User: A histidine stands amid leucine, methionine and valine side chains on a helical face of this VapC family toxin from Hydrogenophaga sp. How does a 72-residue minibinder meet that surface?

The target sequence is: MITHLLDTNIISYALRPQNQRLAHRLHAAMVDEYVGISVITRAEIRAGQCRMEAQDKRRGAIDQMLDALPTLVWTTQAADLYGEAHTLLMNKGQPIGSLDVQIAVHAMAENLVLVTHNTRHFERIPGLKLEDWMV

The starting binder is: MNDDNLTIEEIKEFLKKKEKMLEKLKKRMEEVPDPNSQTGKILKFIYDRTKYFYKNLQIRLKEKEKEEKEKQ

Advisor: Mainly through its second helix, where Ile42, Phe45, Ile46, Arg49 and Phe53 cover the histidine, target His27, and its surroundings. Every structure here is predicted, and every verdict on binding is computed from those structures rather than measured.

User: Each mutant builds on the best design so far and is compared with it. True or false: Asp3 to Asn with Phe53 to Arg changes binding very little.

Advisor: False; predicted binding deteriorates sharply, and no reliable pose emerges. Binder Asp3 only grazes the target, whereas Phe53 lies against target Leu15, Arg16, Pro17, Gln20 and Ala23. Trading that broad ring for a charged chain is the likelier cause, though the substitutions aren't separated.

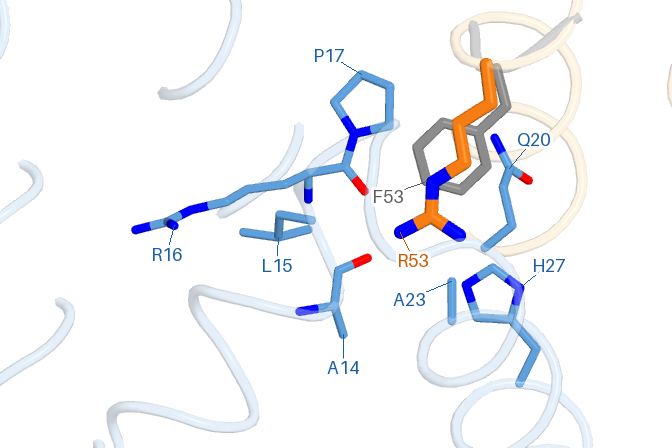
Phe53 to Arg, overlaid on the earlier pose near target Leu15, Pro17 and Ala23, with the old side chain gray, the new one orange and target residues blue. The close-ups each come from a single predicted structure, whose polar contacts are dashed; the discussion ignores those that don't recur across predictions.

User: Is binding preserved with Phe14 to Leu and Asn56 to Gln?

Advisor: Preserved and improved, by prediction, so both substitutions carry forward. Binder position 14 makes no steady contact either way, and Gln56 rests on target Pro17 as Asn56 does. The contacts don't explain the gain.

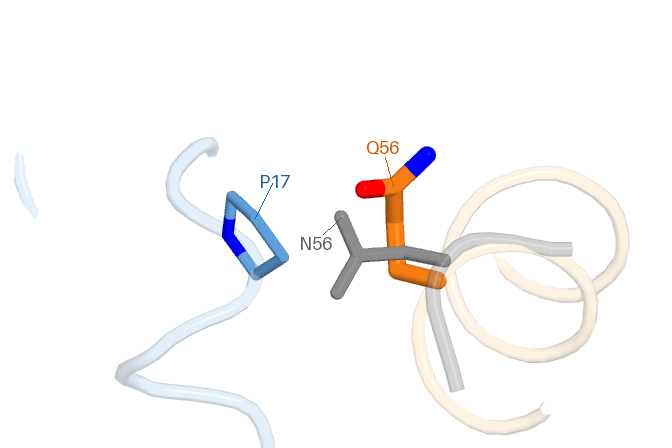
Asn56 to Gln beside target Pro17.

User: Where does the mutant with Asn2 to Gly and Arg49 to Phe land?

Advisor: Far below the best design so far in predicted binding. Binder position 2 stays peripheral. Phe49 still touches target Leu15 and His27, but a ring cannot make arginine's hydrogen bond to the Leu15 backbone. That may matter, as may lost packing by binder Phe53 and Gln56.

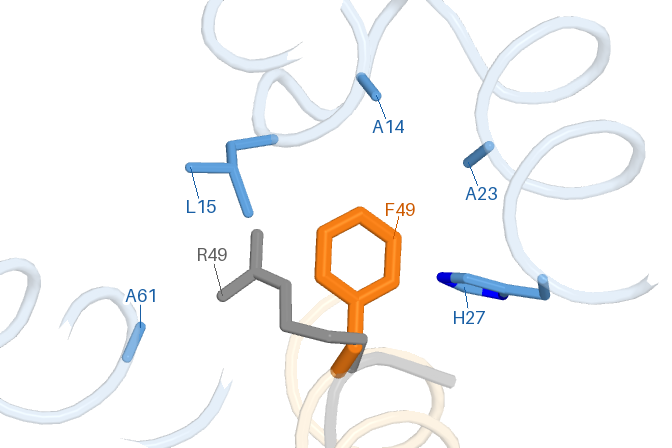
Arg49 to Phe near target Leu15, Ala23 and His27.

User: If the binder carried Asp3 to Glu, would binding get stronger?

Advisor: No, it is expected to stay about the same. Either acid merely brushes target Pro17, Gln18 and Gln20 from the binder's loop, so Asp3 stays.

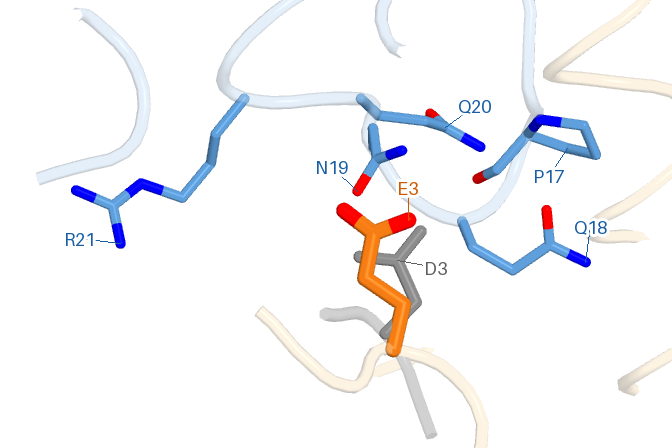
Asp3 to Glu beside target Pro17, Gln18 and Gln20.

User: True or false: Arg28 to Lys with Ile46 to Leu makes little difference.

Advisor: False; modelled binding drops steeply. Binder Lys28 loses arginine's faint touch on target Val31. Leu46 keeps the contact with target His27, but binder Ile42 comes off Val31, suggesting disturbed packing along the second helix.

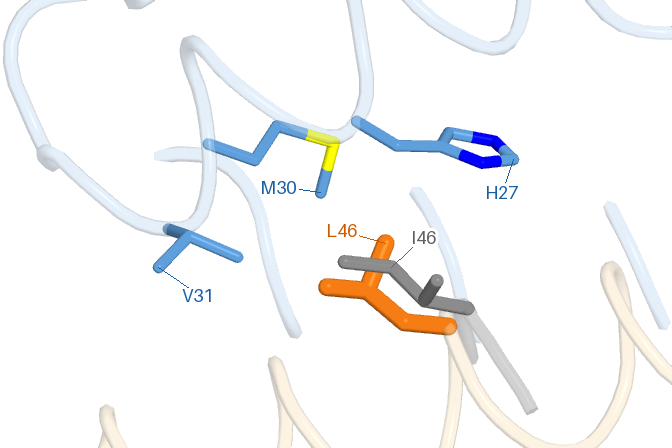
Ile46 to Leu near target His27, Met30 and Val31.

User: Does binding survive Asp3 to Glu together with Arg60 to Gln?

Advisor: Yes, it is essentially preserved in the prediction, and neither is adopted. Binder Glu3 now lies against target Gln18 and Gln20 and hydrogen-bonds to the Gln20 backbone, without evident benefit. Binder position 60 has no steady contact in either form.

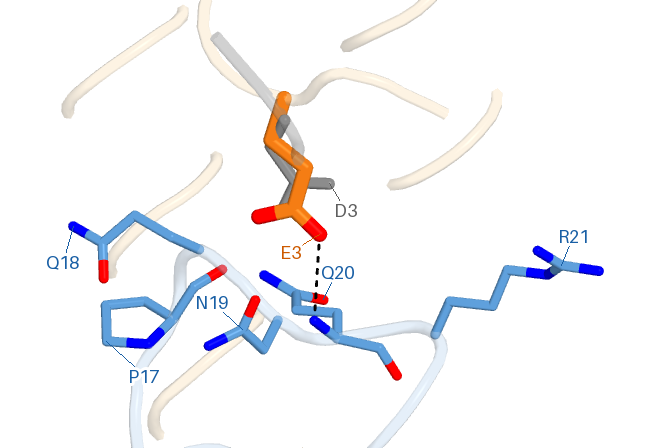
Asp3 to Glu near target Gln18 and Gln20.

User: Where does Ile46 to Leu with Asp48 to Glu land?

Advisor: Far lower in computed binding. Binder Leu46 still meets target His27, but the longer Glu48 only leans on target Gln64, where Asp48 makes a hydrogen bond. Binder Ile42 also loses target Ala68. Either substitution could be responsible.

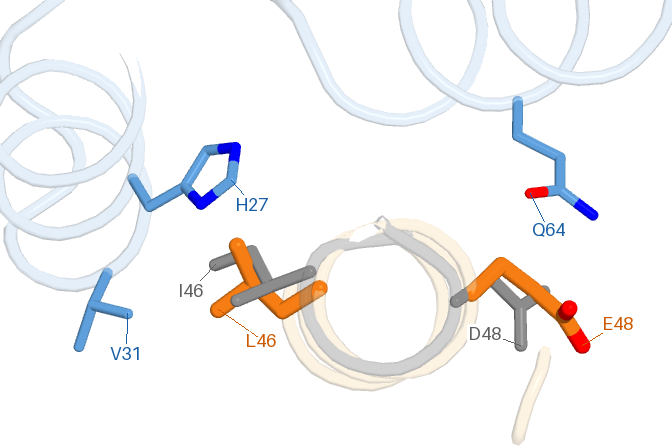
Ile46 to Leu and Asp48 to Glu near target His27, Val31 and Gln64.

User: Would Arg28 to Glu with Phe45 to Ala strengthen binding?

Advisor: No, it is predicted to weaken greatly, with no trustworthy pose. Binder Phe45 fills a largely nonpolar patch of target Leu15, Met30, Gln64 and Met65, which alanine would leave mostly empty. The charge reversal at binder position 28 may contribute too.

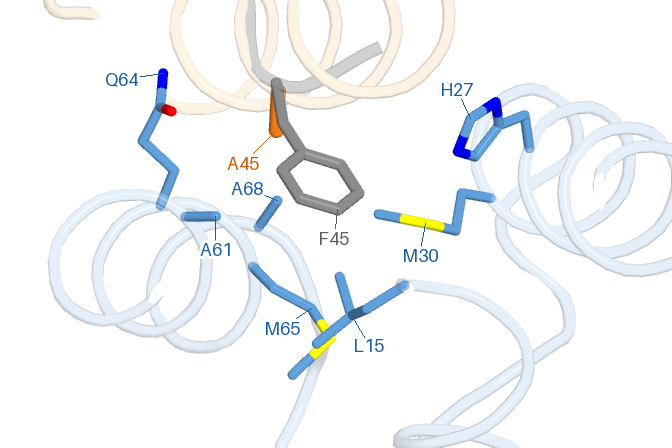
Phe45 to Ala, overlaid on the earlier pose near target Leu15, Met30, Gln64 and Met65.

User: True or false: Phe45 to Ile with Ile46 to Met barely changes binding.

Advisor: False; predicted binding falls heavily, and the binder's placement becomes uncertain. Both replacements are hydrophobic, so greasiness alone seems insufficient for this part of the target. Shape probably counts at one or both positions.

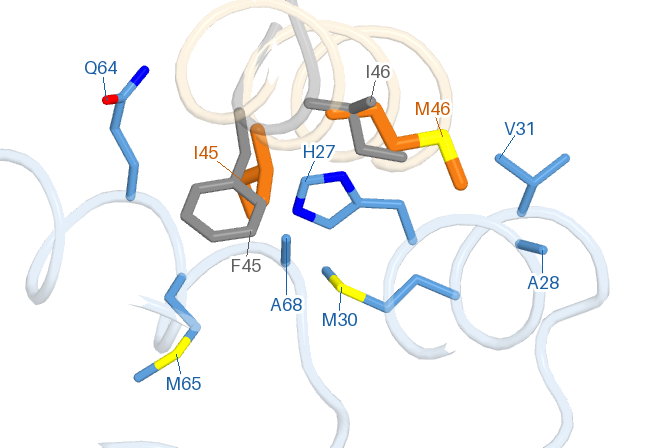
Phe45 to Ile and Ile46 to Met, overlaid on the earlier pose near target His27, Met30 and Met65.

User: Is binding preserved with Arg28 to Thr and Phe45 to Leu?

Advisor: No, it is greatly reduced in the prediction, again without a dependable pose. Leucine lacks the broad, flat face that binder Phe45 offers target Met30 and Met65. The ring looks important, although each of these smaller replacements comes with a second substitution.

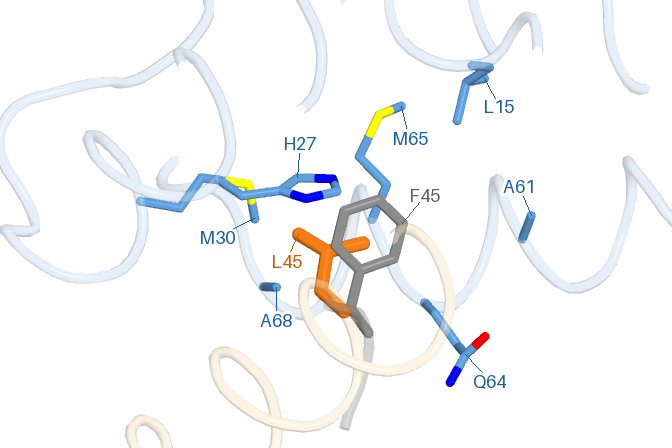
Phe45 to Leu, overlaid on the earlier pose near target Leu15, Met30 and Met65.

User: Where does Ile46 to Leu land by itself?

Advisor: Far below the best design so far, as modelled. Binder Leu46 still touches target His27, but binder Arg49 loses its packing on target Leu15. Moving the side chain's branch point perhaps unsettles its neighbours in this pose, and could account for both earlier drops involving Leu46.

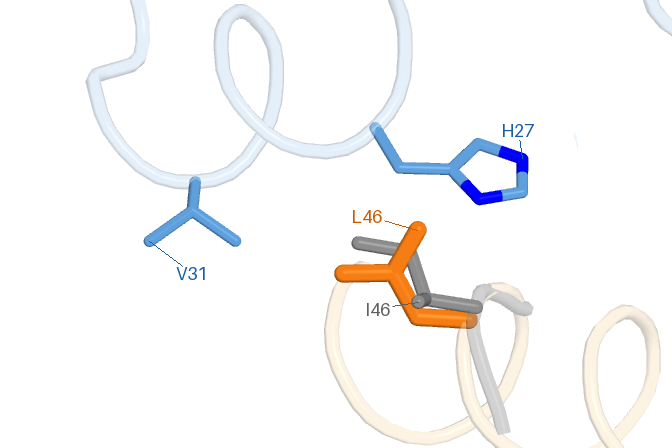
Ile46 to Leu near target His27 and Val31.

User: With Met21 to Ala and Gln38 to Arg, would binding get stronger?

Advisor: No, predicted binding stays about level, and neither is kept. Binder Arg38 retains the hydrogen bond to the target Ala68 backbone and reaches Pro70. Meanwhile, binder Ala21 gives up a light touch on target His24, and binder Ile42 loses Ala68. These small changes may cancel.

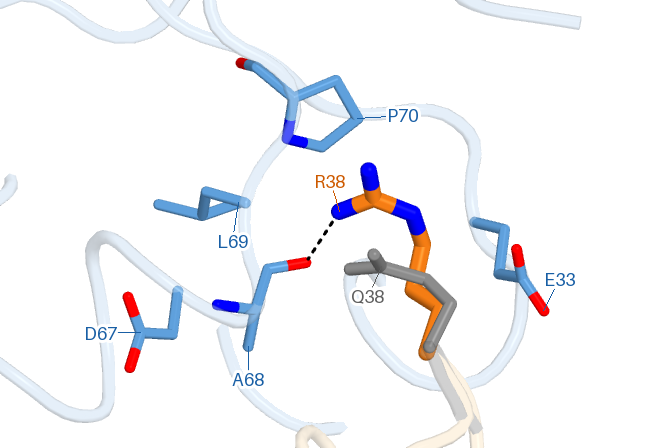
Gln38 to Arg near target Ala68 and Pro70.

User: True or false: Ile42 to Lys changes binding very little.

Advisor: False; predicted binding improves, and Lys42 carries forward. Binder Ile42 lies against target Met30, Val31, Glu33 and Ala68. Lysine keeps Ala68 and forms a salt bridge with Glu33, plausibly suiting this acidic rim better.

The pose also shifts. Binder Leu6 gains target Arg21 and binder Leu14 gains target Gln20 and His24, while binder Gln38, Lys41 and Asp48 lose contacts. The benefit may come from this repositioning as much as from the charge pair.

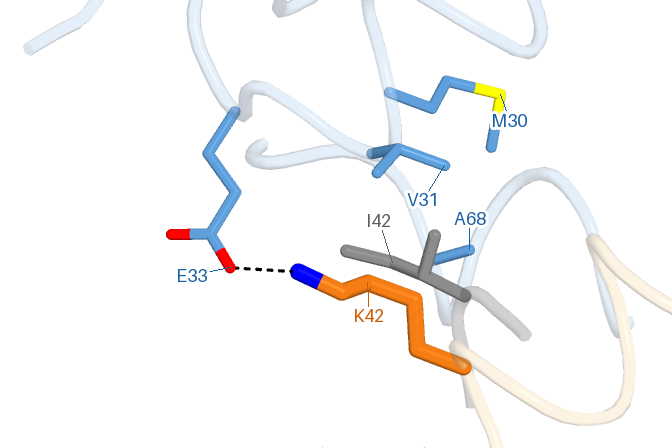
Ile42 to Lys near target Met30, Val31, Glu33 and Ala68.

User: Is binding preserved with Asp3 to Pro and Lys18 to Val?

Advisor: No, it is predicted to be much reduced. Binder Pro3 settles on target Gln18, but the short Val18 loses lysine's light contact with target Gln20 and His24. Despite some new contacts elsewhere, binder Lys42 loses its salt bridge and Ile46 leaves target His27, suggesting effects that spread across the interface.

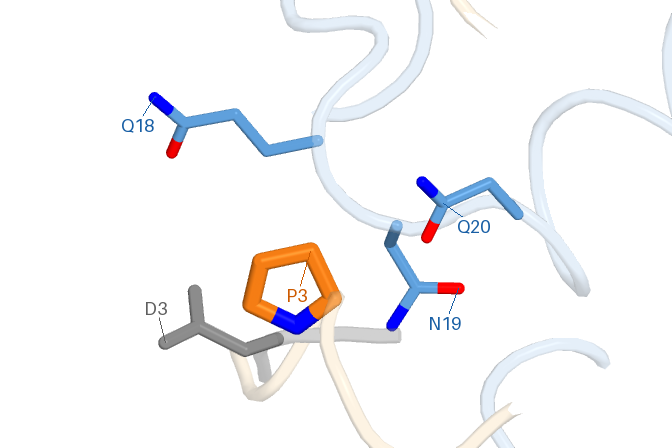
Asp3 to Pro near target Gln18, Asn19 and Gln20, with the old binder overlaid on the new pose.

User: Where does Lys24 to Trp with Lys42 to His land?

Advisor: Below the best design so far in predicted binding. Binder Lys24 and Lys42 pair with target Asp32 and Glu33, respectively, and both bridges go. Trp24 rests on target Val31 and His42 hydrogen-bonds to the backbone of target Met30 and Ala68, but these apparently don't compensate. Binder Arg28 also loses its hydrogen bond to the Val31 backbone.

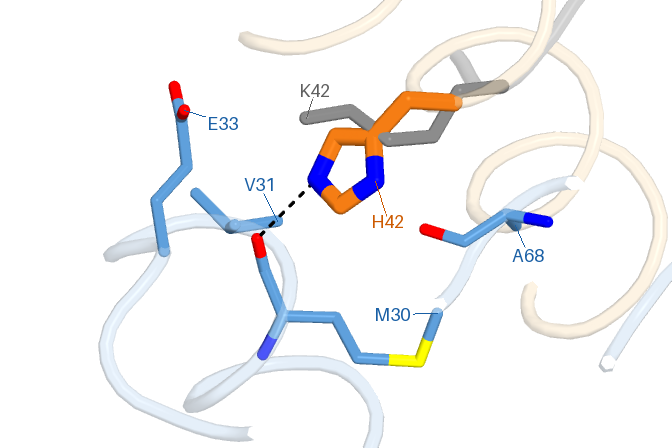
Lys42 to His near target Met30, Glu33 and Ala68.

User: If the binder now carried Asp3 to Glu and Ile46 to Leu, would binding get stronger?

Advisor: Yes, it is predicted to strengthen, and both carry forward. Binder Glu3 still only skims target Gln18, but neighbouring Asp4 and Asn5 gain hydrogen bonds with target Arg21. Binder Leu46 keeps target Met30 and Val31 while leaving His27, and the Lys42 salt bridge disappears.

Earlier, Glu3 is neutral and Leu46 costly. The shifted pose may accommodate leucine better, though neither substitution can take the credit alone.

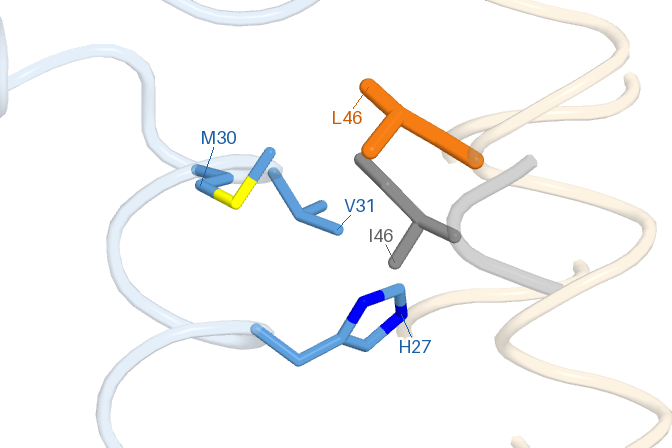
Ile46 to Leu near target His27, Met30 and Val31.

User: True or false: Lys24 to Tyr with Leu57 to Asn has little effect.

Advisor: False; computed binding deteriorates badly. Binder Tyr24 trades the salt bridge with target Asp32 for packing on Val31, and the polar Asn57 leaves target His24 for Gln20. The pose shifts, and binder Asp4 loses its hold on target Gln18, Asn19 and Gln20. Both aromatic replacements of Lys24 accompany declines, hinting that its charge matters.

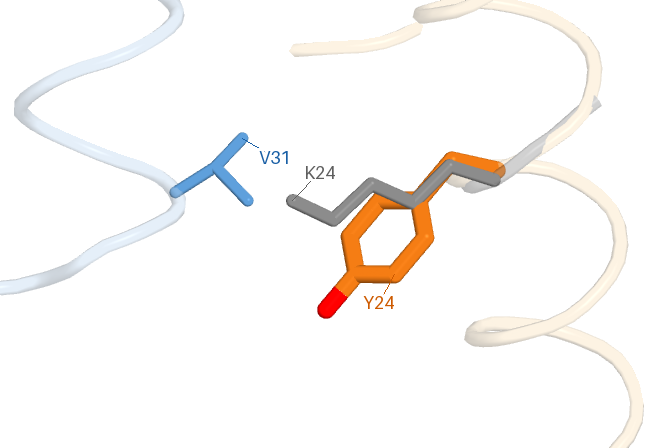
Lys24 to Tyr beside target Val31, with the old binder overlaid on the new pose.

User: Is binding preserved with Phe45 to Arg?

Advisor: No, predicted binding is far weaker. Binder Arg45 forms a salt bridge with target Asp67 but abandons the ring's packing on Gln64, Met65 and Ala68. This lone substitution suggests that covering the patch is worth more than a charge pair beside it.

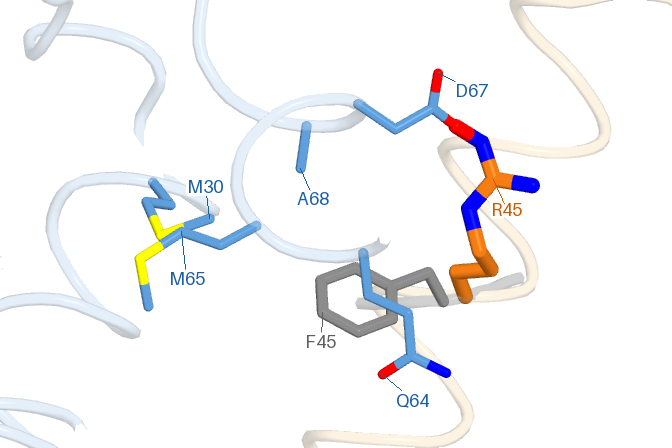
Phe45 to Arg near target Gln64, Met65, Asp67 and Ala68.

User: Where does Glu3 to Trp with Leu57 to Lys land?

Advisor: Far lower by prediction, with no credible pose. Binder Leu57 lies against target His24, and both its polar replacements accompany large losses. Bulky Trp3 might also disrupt the binder's loop beside target Gln18, so the cause remains uncertain.

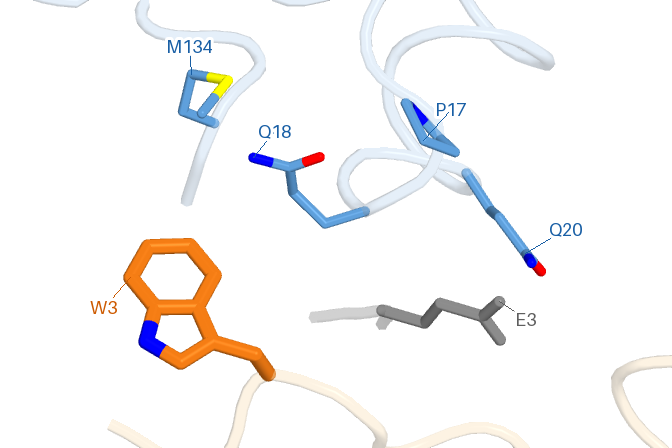
Glu3 to Trp, overlaid on the earlier pose near target Pro17, Gln18 and Gln20.

User: Which design is best overall?

Advisor: The one combining Asp3 to Glu, Phe14 to Leu, Ile42 to Lys, Ile46 to Leu and Asn56 to Gln. Its predicted binding is far better than the starting design's, and its interface is modelled with confidence.

Its sequence is: MNEDNLTIEEIKELLKKKEKMLEKLKKRMEEVPDPNSQTGKKLKFLYDRTKYFYKQLQIRLKEKEKEEKEKQ

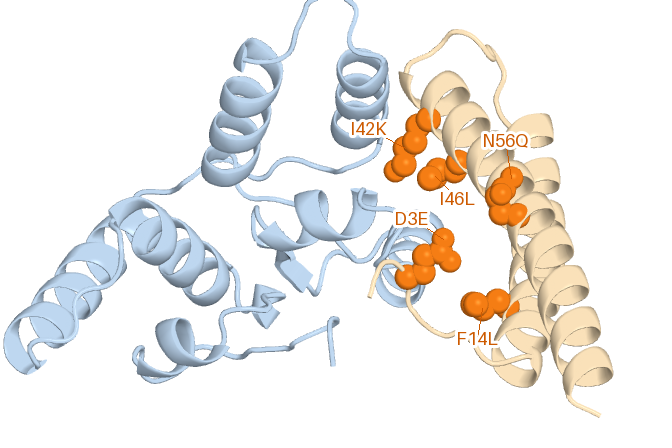
The whole final complex, with the target pale blue, the binder pale orange and side chains that differ from the start as orange spheres.

User: What does this target want from a binder?

Advisor: The predictions favor a hydrophobic centre with polar edges. Binder position 45 wants an aromatic ring against target Gln64, Met65 and Ala68. Position 46 needs a branched hydrophobic side chain by target Met30 and Val31, with isoleucine or leucine preferred according to context. Binder Arg49, Thr50 and Phe53 surround target His27, while binder Leu14, Lys18, Phe53 and Leu57 meet target His24.

At the acidic edge, the predictions favor positive side chains, with binder Lys24 facing target Asp32 and binder Arg28 facing target Glu33. Lysine is preferred to isoleucine at binder position 42, although its own salt bridge doesn't persist. At the other edge, binder Asp4, Asn5 and Glu10 supply polar partners for target Arg21.

The predictions argue against shrinking or charging binder Phe45 and, less directly, against replacing Arg49 with a ring, making Phe53 or Leu57 polar, or exchanging Lys24 for an aromatic residue. Even a conservative substitution needs judging afresh once the pose moves.